# Side-chain chemistry of a minibinder against a PUA domain

A surface that mixes charged, polar and aromatic groups poses a problem for a binder, which must cover exposed rings without stripping water from charges that it cannot then satisfy. The site considered here is such a surface, on the PUA domain of ribosomal RNA large subunit methyltransferase I from Photobacterium profundum. All structures and binding outcomes are computed predictions, with no measurements behind them.

Target sequence: TTSIYLVKGREKSLRRRHPWVFSRGIDRIEGNKPSMGETVEVYDNKGEWLARGAYSPQSQIRIRVWTFDKKEVINVDFFVK

Starting binder sequence: MSIVEILKNSKGMSKKQREEVLKELEKKEKEEGDLDQKDVYSYLKKVVKKLGDENLYDEANMAFAGAESSVYPAVEWFRNFLLKNQ

Modelled complex:
Amino acid sequence: TTSIYLVKGREKSLRRRHPWVFSRGIDRIEGNKPSMGETVEVYDNKGEWLARGAYSPQSQIRIRVWTFDKKEVINVDFFVK
Amino acid sequence: MSIVEILKNSKGMSKKQREEVLKELEKKEKEEGDLDQKDVYSYLKKVVKKLGDENLYDEANMAFAGAESSVYPAVEWFRNFLLKNQ
Repeated sequence: TTSIYLVKGREKSLRRRHPWVFSRGIDRIEGNKPSMGETVEVYDNKGEWLARGAYSPQSQIRIRVWTFDKKEVINVDFFVK
Repeated sequence: MSIVEILKNSKGMSKKQREEVLKELEKKEKEEGDLDQKDVYSYLKKVVKKLGDENLYDEANMAFAGAESSVYPAVEWFRNFLLKNQ
């Protein structure tokens, strides 16, 4: 699991449901080192969960959010069953 | 016309035309007070510098596929700027 914590004030765009997290908006990264395309959890500076998205280490748009709903997950088990 | 289509049509810009677009983007970036919009302008400068690179168009499709250009005022301004200067 990779947790991304935003610079204070940078959470405003996500709260307006703007789906981009720029590299300069990231304060710190905790947990596993994410690879390209890997899902990461995004929190505001105080640790409140904001979003989940795809990580792109080579892009200034470091994270492209795909959900603002914490309970929404991609569930591969549905396809297997 | 999508921003990706406009970018493809812009790959024939001369070095001088490209420099003029970059100068305007730099101006917009410096004038912008919103940090996320400043970062959008910074990203757009990188896009202009890489016009003609086929990997750019795949990256641009991924970046814009989940967000409408109108959601980011800087992207909307850039789109209209390119259209007016063709």

The 86-residue binder meets the target through helix 3, helix 4 and the loop that follows. Each design adds one mutation to the template, the best binder up to that point.

## Helix 3 opposite the target's R10 and R24

D36L replaces a binder aspartate that forms a salt bridge with target R10 and a hydrogen bond with target S13. Adding it to the binder should make binding much weaker. The variant has no reliable placement on the target, probably because leucine, though similar in size, can make neither polar interaction.

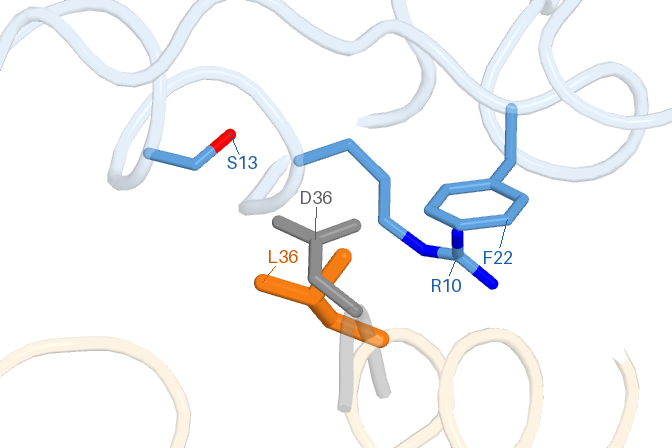
D36L is shown with the old side chain in gray, the new one in orange, and target R10, S13 and F22 in blue. The close-ups each come from a single predicted structure, whose polar contacts are dashed; the text goes by what most predictions agree on, which may be fewer bonds.

One turn along the helix, D39W changes an aspartate that pairs with target R10 and R24 and rests against target F22. According to the structural model, it greatly decreases binding. No well-defined complex emerges. The indole removes a charge shared by both arginines and may also be too bulky for the space.

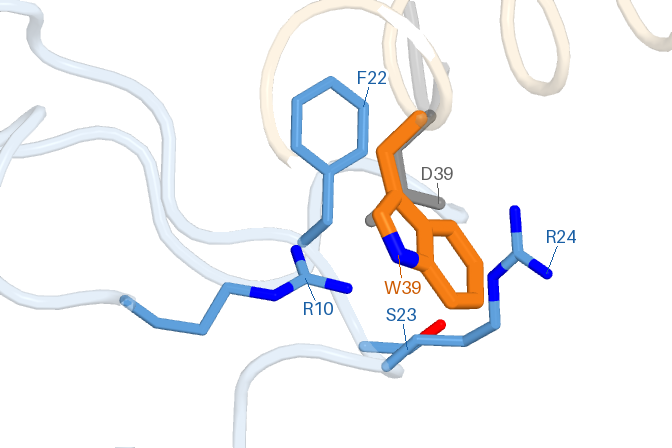
D39W is laid onto the earlier design's pose, beside target R10, F22, S23 and R24.

L35E alters a binder leucine that lies against target R10. From what the model says, it likely enhances binding. The glutamate keeps that contact and adds a salt bridge to target R24, which suggests that its methylenes stand in for leucine while its carboxylate suits the basic surroundings. This design becomes the template.

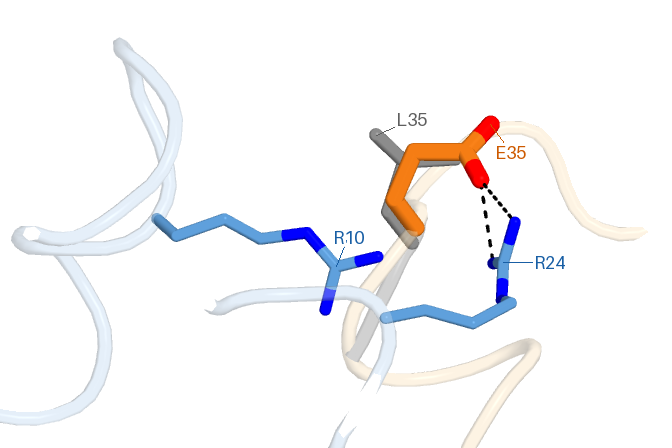
L35E is shown with target R10 and R24.

D39E lengthens the binder aspartate that bridges target R10 and R24 and touches F22. Judged against the template, this variant's predicted hold is looser. E39 retains its contacts with F22 and R24 but loses the salt bridge to R10, and binder E35 loses its own to R24. The extra methylene appears to put the charge out of register.

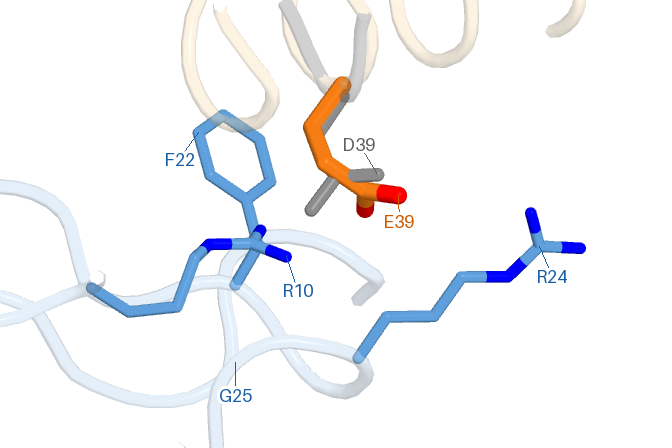
D39E is shown with target R10, F22, R24 and G25.

D39Y puts tyrosine in place of the same arginine-bridging aspartate. Set against the template, its computed binding is far inferior. The model cannot place this binder with confidence. Together with the tryptophan and glutamate variants, this implies that position 39 needs both negative charge and short reach.

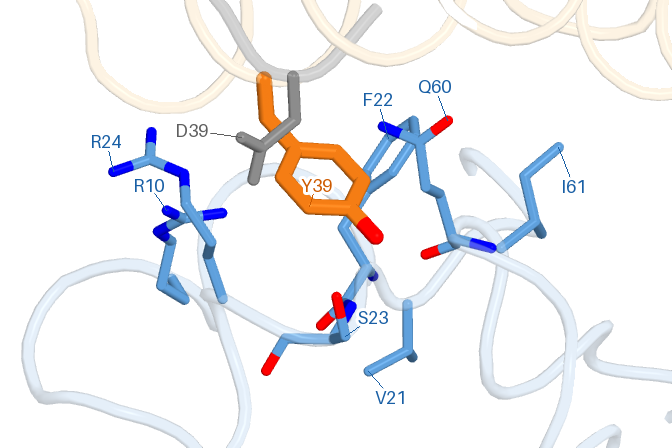
D39Y is laid onto the earlier design's pose, among target residues including R10, F22 and R24.

## The binder's aromatic side chains on helices 3 and 4

Y43S exchanges a helix 3 tyrosine that sits against target I61. Next to the template, the variant is predicted to bind much worse. Its position on the target becomes uncertain. Serine retains a hydroxyl, but is presumably too short to cover the nonpolar surface that the ring reaches.

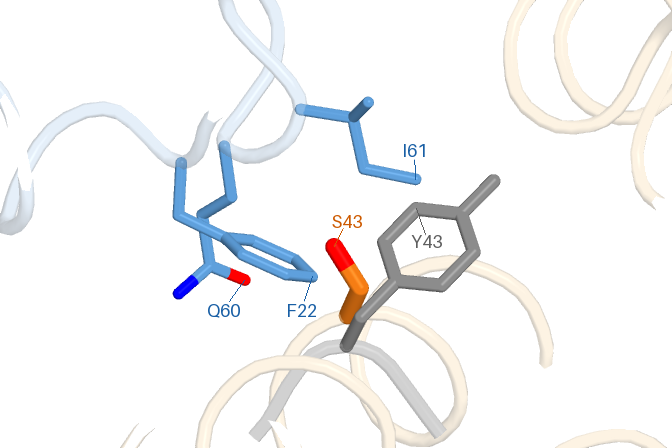
Y43S is shown with target F22, Q60 and I61.

On helix 4, F64Y adds a hydroxyl to a ring that contacts target W20. This mutation should make binding weaker. Y64 keeps no consistent contact with the target, perhaps because the ring shifts to leave its hydroxyl in water.

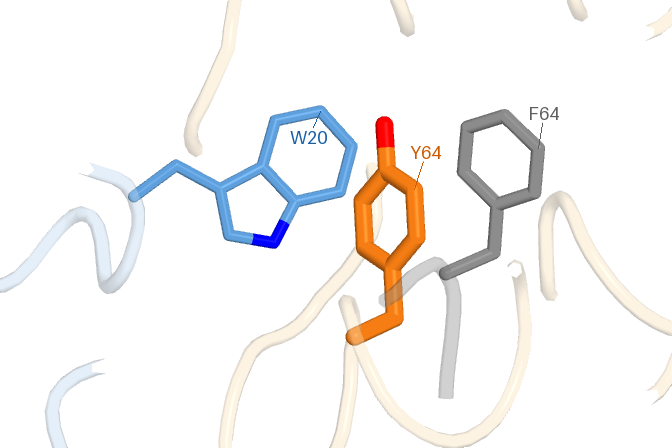
F64Y is shown with target W20.

## Helix 3 beside the target's R10 and S13

D36P changes the binder aspartate that, in the current template, pairs with target R10 and leans on S13. According to the structural model, it sharply decreases binding. No dependable binding mode is found. Proline removes the charge and, lacking a backbone amide hydrogen, may also disturb helix 3.

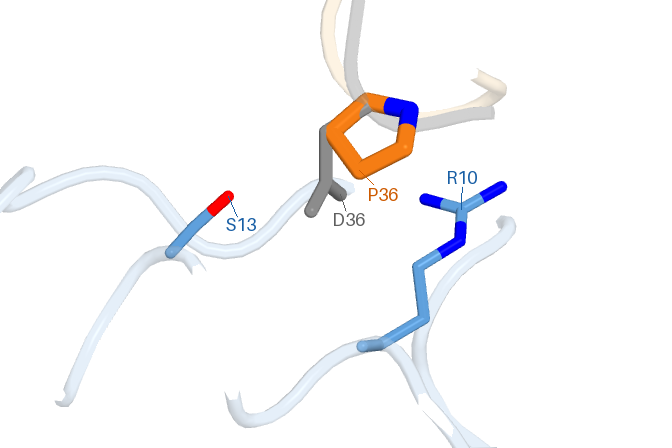
D36P is shown with target R10 and S13.

D36A trims the same partner of R10 and S13 to a methyl group. The model indicates that it likely diminishes binding. A36 only grazes target S13 and F22, and the salt bridge is gone. Because alanine suits helices, the loss points to the missing carboxylate, with leucine and proline probably paying an added penalty for their shapes.

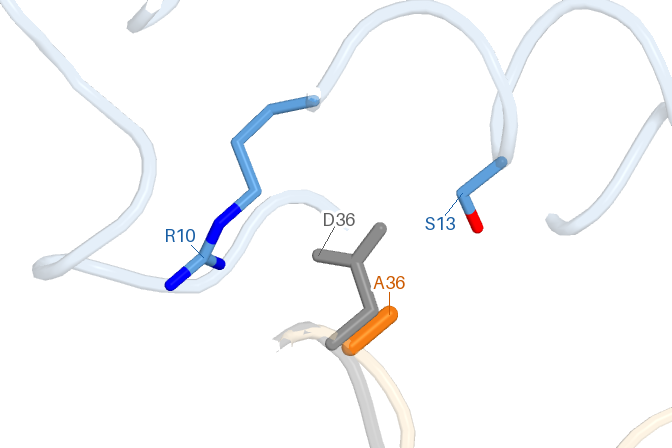
D36A is shown with target R10 and S13.

## Around the target's W20, F22, Q60 and R64

G66E gives a side chain to a helix 4 glycine that just brushes target P19. Judged against the template, the variant's modelled hold is much firmer. E66 lies against target W20 and forms a salt bridge with target R64. Binder Y43 also gains contact with W20, and binder S70 with P19 and W20, while binder V40 leaves W20 and V71 draws back from target H18. Glutamate seems to suit a ring with an arginine beside it, although the wider repacking may contribute. G66E joins L35E in the template.

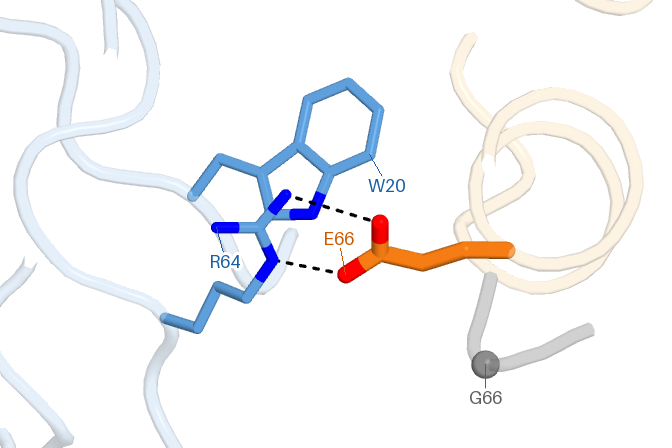
G66E is shown with target W20 and R64, with the old binder laid onto the new pose.

K46E reverses the charge of a helix 3 lysine that rests on target Q60. Set against the template, its predicted binding is about the same. E46 makes a hydrogen bond to Q60, whose neutral amide plausibly accepts either charge as a neighbor. The template keeps K46.

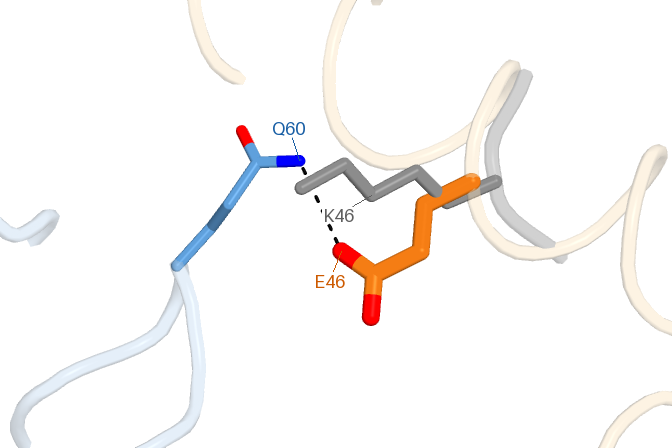
K46E is shown with target Q60.

Y43F removes the hydroxyl from the binder tyrosine that now touches both W20 and I61 of the target. Next to the template, the variant is expected to bind worse. F43 keeps both partners, so the contacts do not explain the loss. Taken with Y43S, the result suggests that ring and hydroxyl both matter.

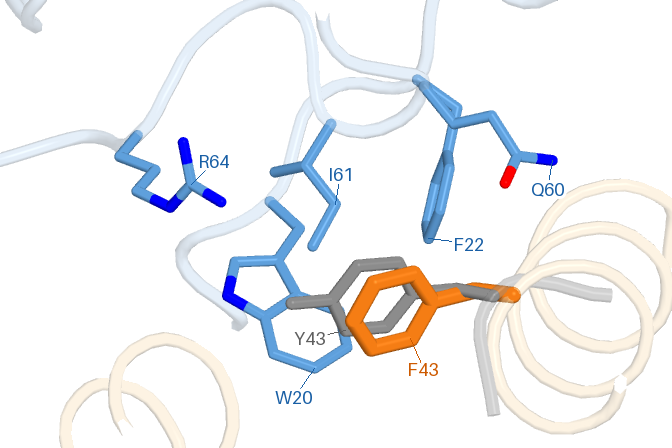
Y43F is shown with target W20, F22, Q60, I61 and R64.

E66D shortens the binder glutamate that contacts target W20 and pairs with R64. Adding it should make binding far weaker. D66 loses both partners and only skims target P19. Binder S70 leaves W20, while binder V40 and F64 settle against that ring and A67 against P19, much as in the starting complex. The charge apparently helps only on a side chain long enough to reach R64.

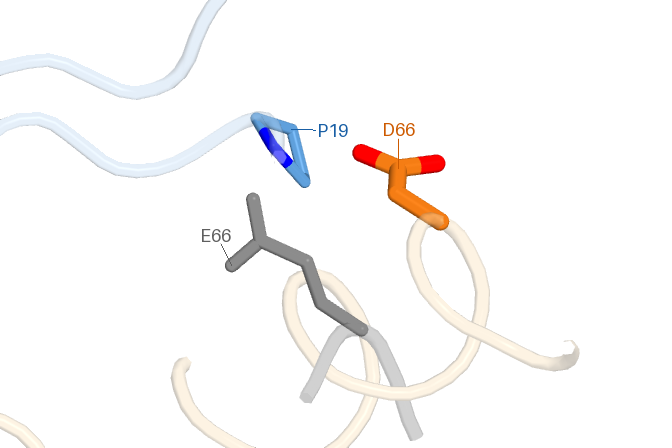
E66D is shown with target P19, with the old binder laid onto the new pose.

V40N substitutes an amide for a helix 3 valine that sits on target F22. According to the structural model, it decreases binding. N40 still touches F22, but binder D36 loses its contact with target S13. A polar side chain is probably a poorer match for the phenyl ring.

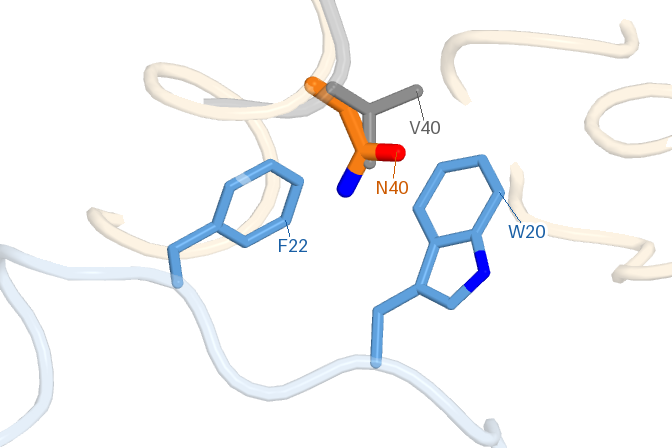
V40N is shown with target W20 and F22.

## The amino end of helix 3

E35D shortens the binder glutamate that lies along target R10 and pairs with R24. From what the model says, it likely has little effect on binding. D35 stays against R10 but gives up the R24 salt bridge, while binder D34 gains one with target K12, which may offset the loss. The template keeps E35.

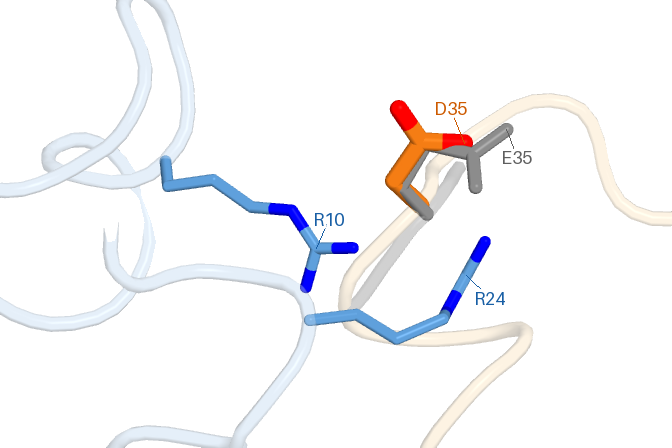
E35D is shown with target R10 and R24.

D36R places arginine where the binder's aspartate engages target R10 and S13. Judged against the template, the predicted hold is much looser. The model settles on no convincing complex. Repulsion from R10 is a likely contributor, on top of the carboxylate loss common to every replacement tried here.

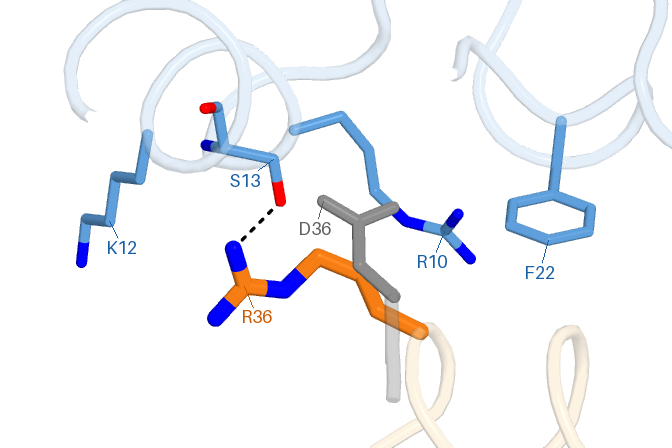
D36R is shown with target R10, K12, S13 and F22.

## The loop facing the target's H18 and P19

V71G removes the side chain of a binder loop valine that is in only marginal contact with target H18. Set against the template, its computed binding is superior. G71 is just as marginal a neighbor of H18, so the contacts offer no explanation, though glycine's backbone freedom might ease the loop's fit. V71G is carried into the template.

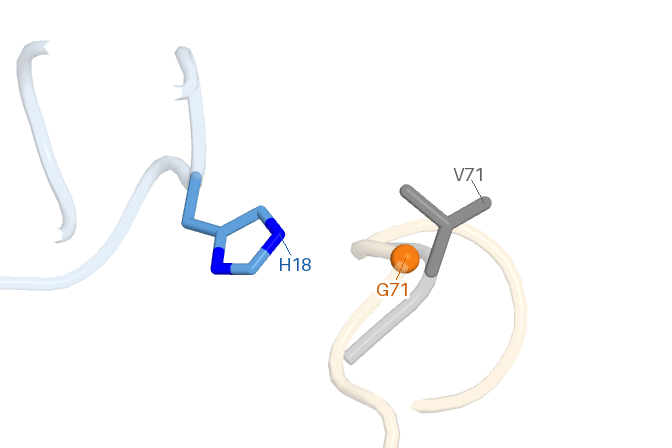
V71G is shown with target H18.

Y72R replaces the adjacent binder tyrosine, which spans target H18, P19 and W20 and makes a hydrogen bond to the W20 backbone. Next to the template, the variant is predicted to bind far worse. R72 keeps only the H18 contact, and binder E35 no longer lies against target R10. A flexible cation seemingly cannot reproduce the ring's broad packing or its hydrogen bond.

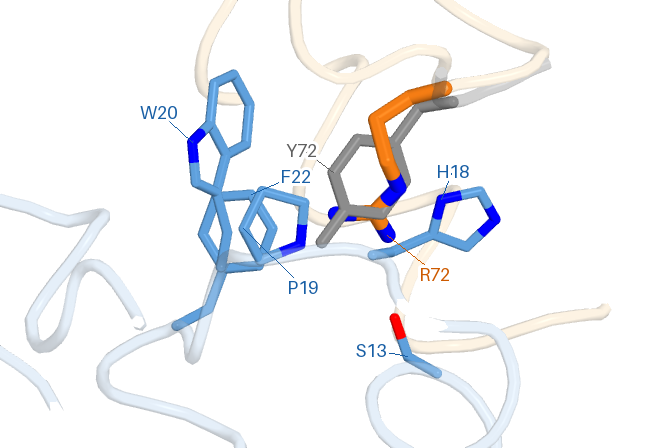
Y72R is shown with target S13, H18, P19, W20 and F22.

## The interface as a whole

The best design of the series carries L35E, G66E and V71G. It is predicted to bind far better than the starting binder, and its interface is modelled with confidence.

Final binder sequence: MSIVEILKNSKGMSKKQREEVLKELEKKEKEEGDEDQKDVYSYLKKVVKKLGDENLYDEANMAFAEAESSGYPAVEWFRNFLLKNQ

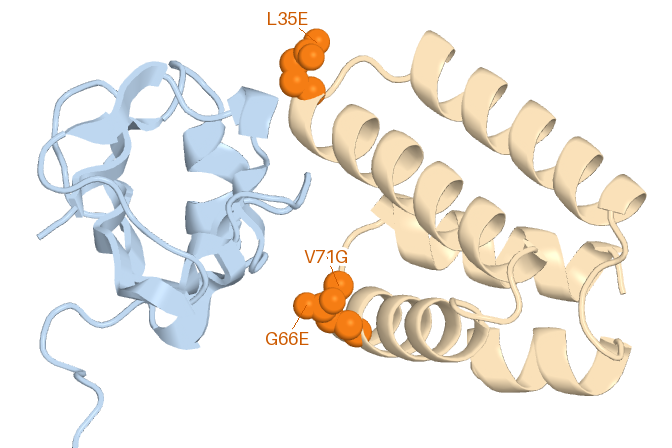
The final complex is shown with the target in pale blue, the binder in pale orange, and the side chains that differ from the start as orange spheres.

The predictions favor acidic side chains whose lengths match their distances from the target's arginines: aspartate at binder position 36 for R10, aspartate at 39 for R10 and R24, and glutamate at 66 to lie along W20 and reach R64. Position 35 accepts either acid, and position 46 either lysine or glutamate.

For the target's rings and nonpolar surface, they favor binder valine at 40 against F22, tyrosine at 43 against W20 and I61, and tyrosine at 72 across H18, P19 and W20. Phenylalanine fares better than tyrosine at 64, a comparison made only with glycine at 66, and glycine fares better than valine at 71.

The predictions argue against removing the acid at 36 or 39, swapping aspartate and glutamate at 39 or 66, placing a polar amide at 40, and giving up the tyrosine at 43 or 72.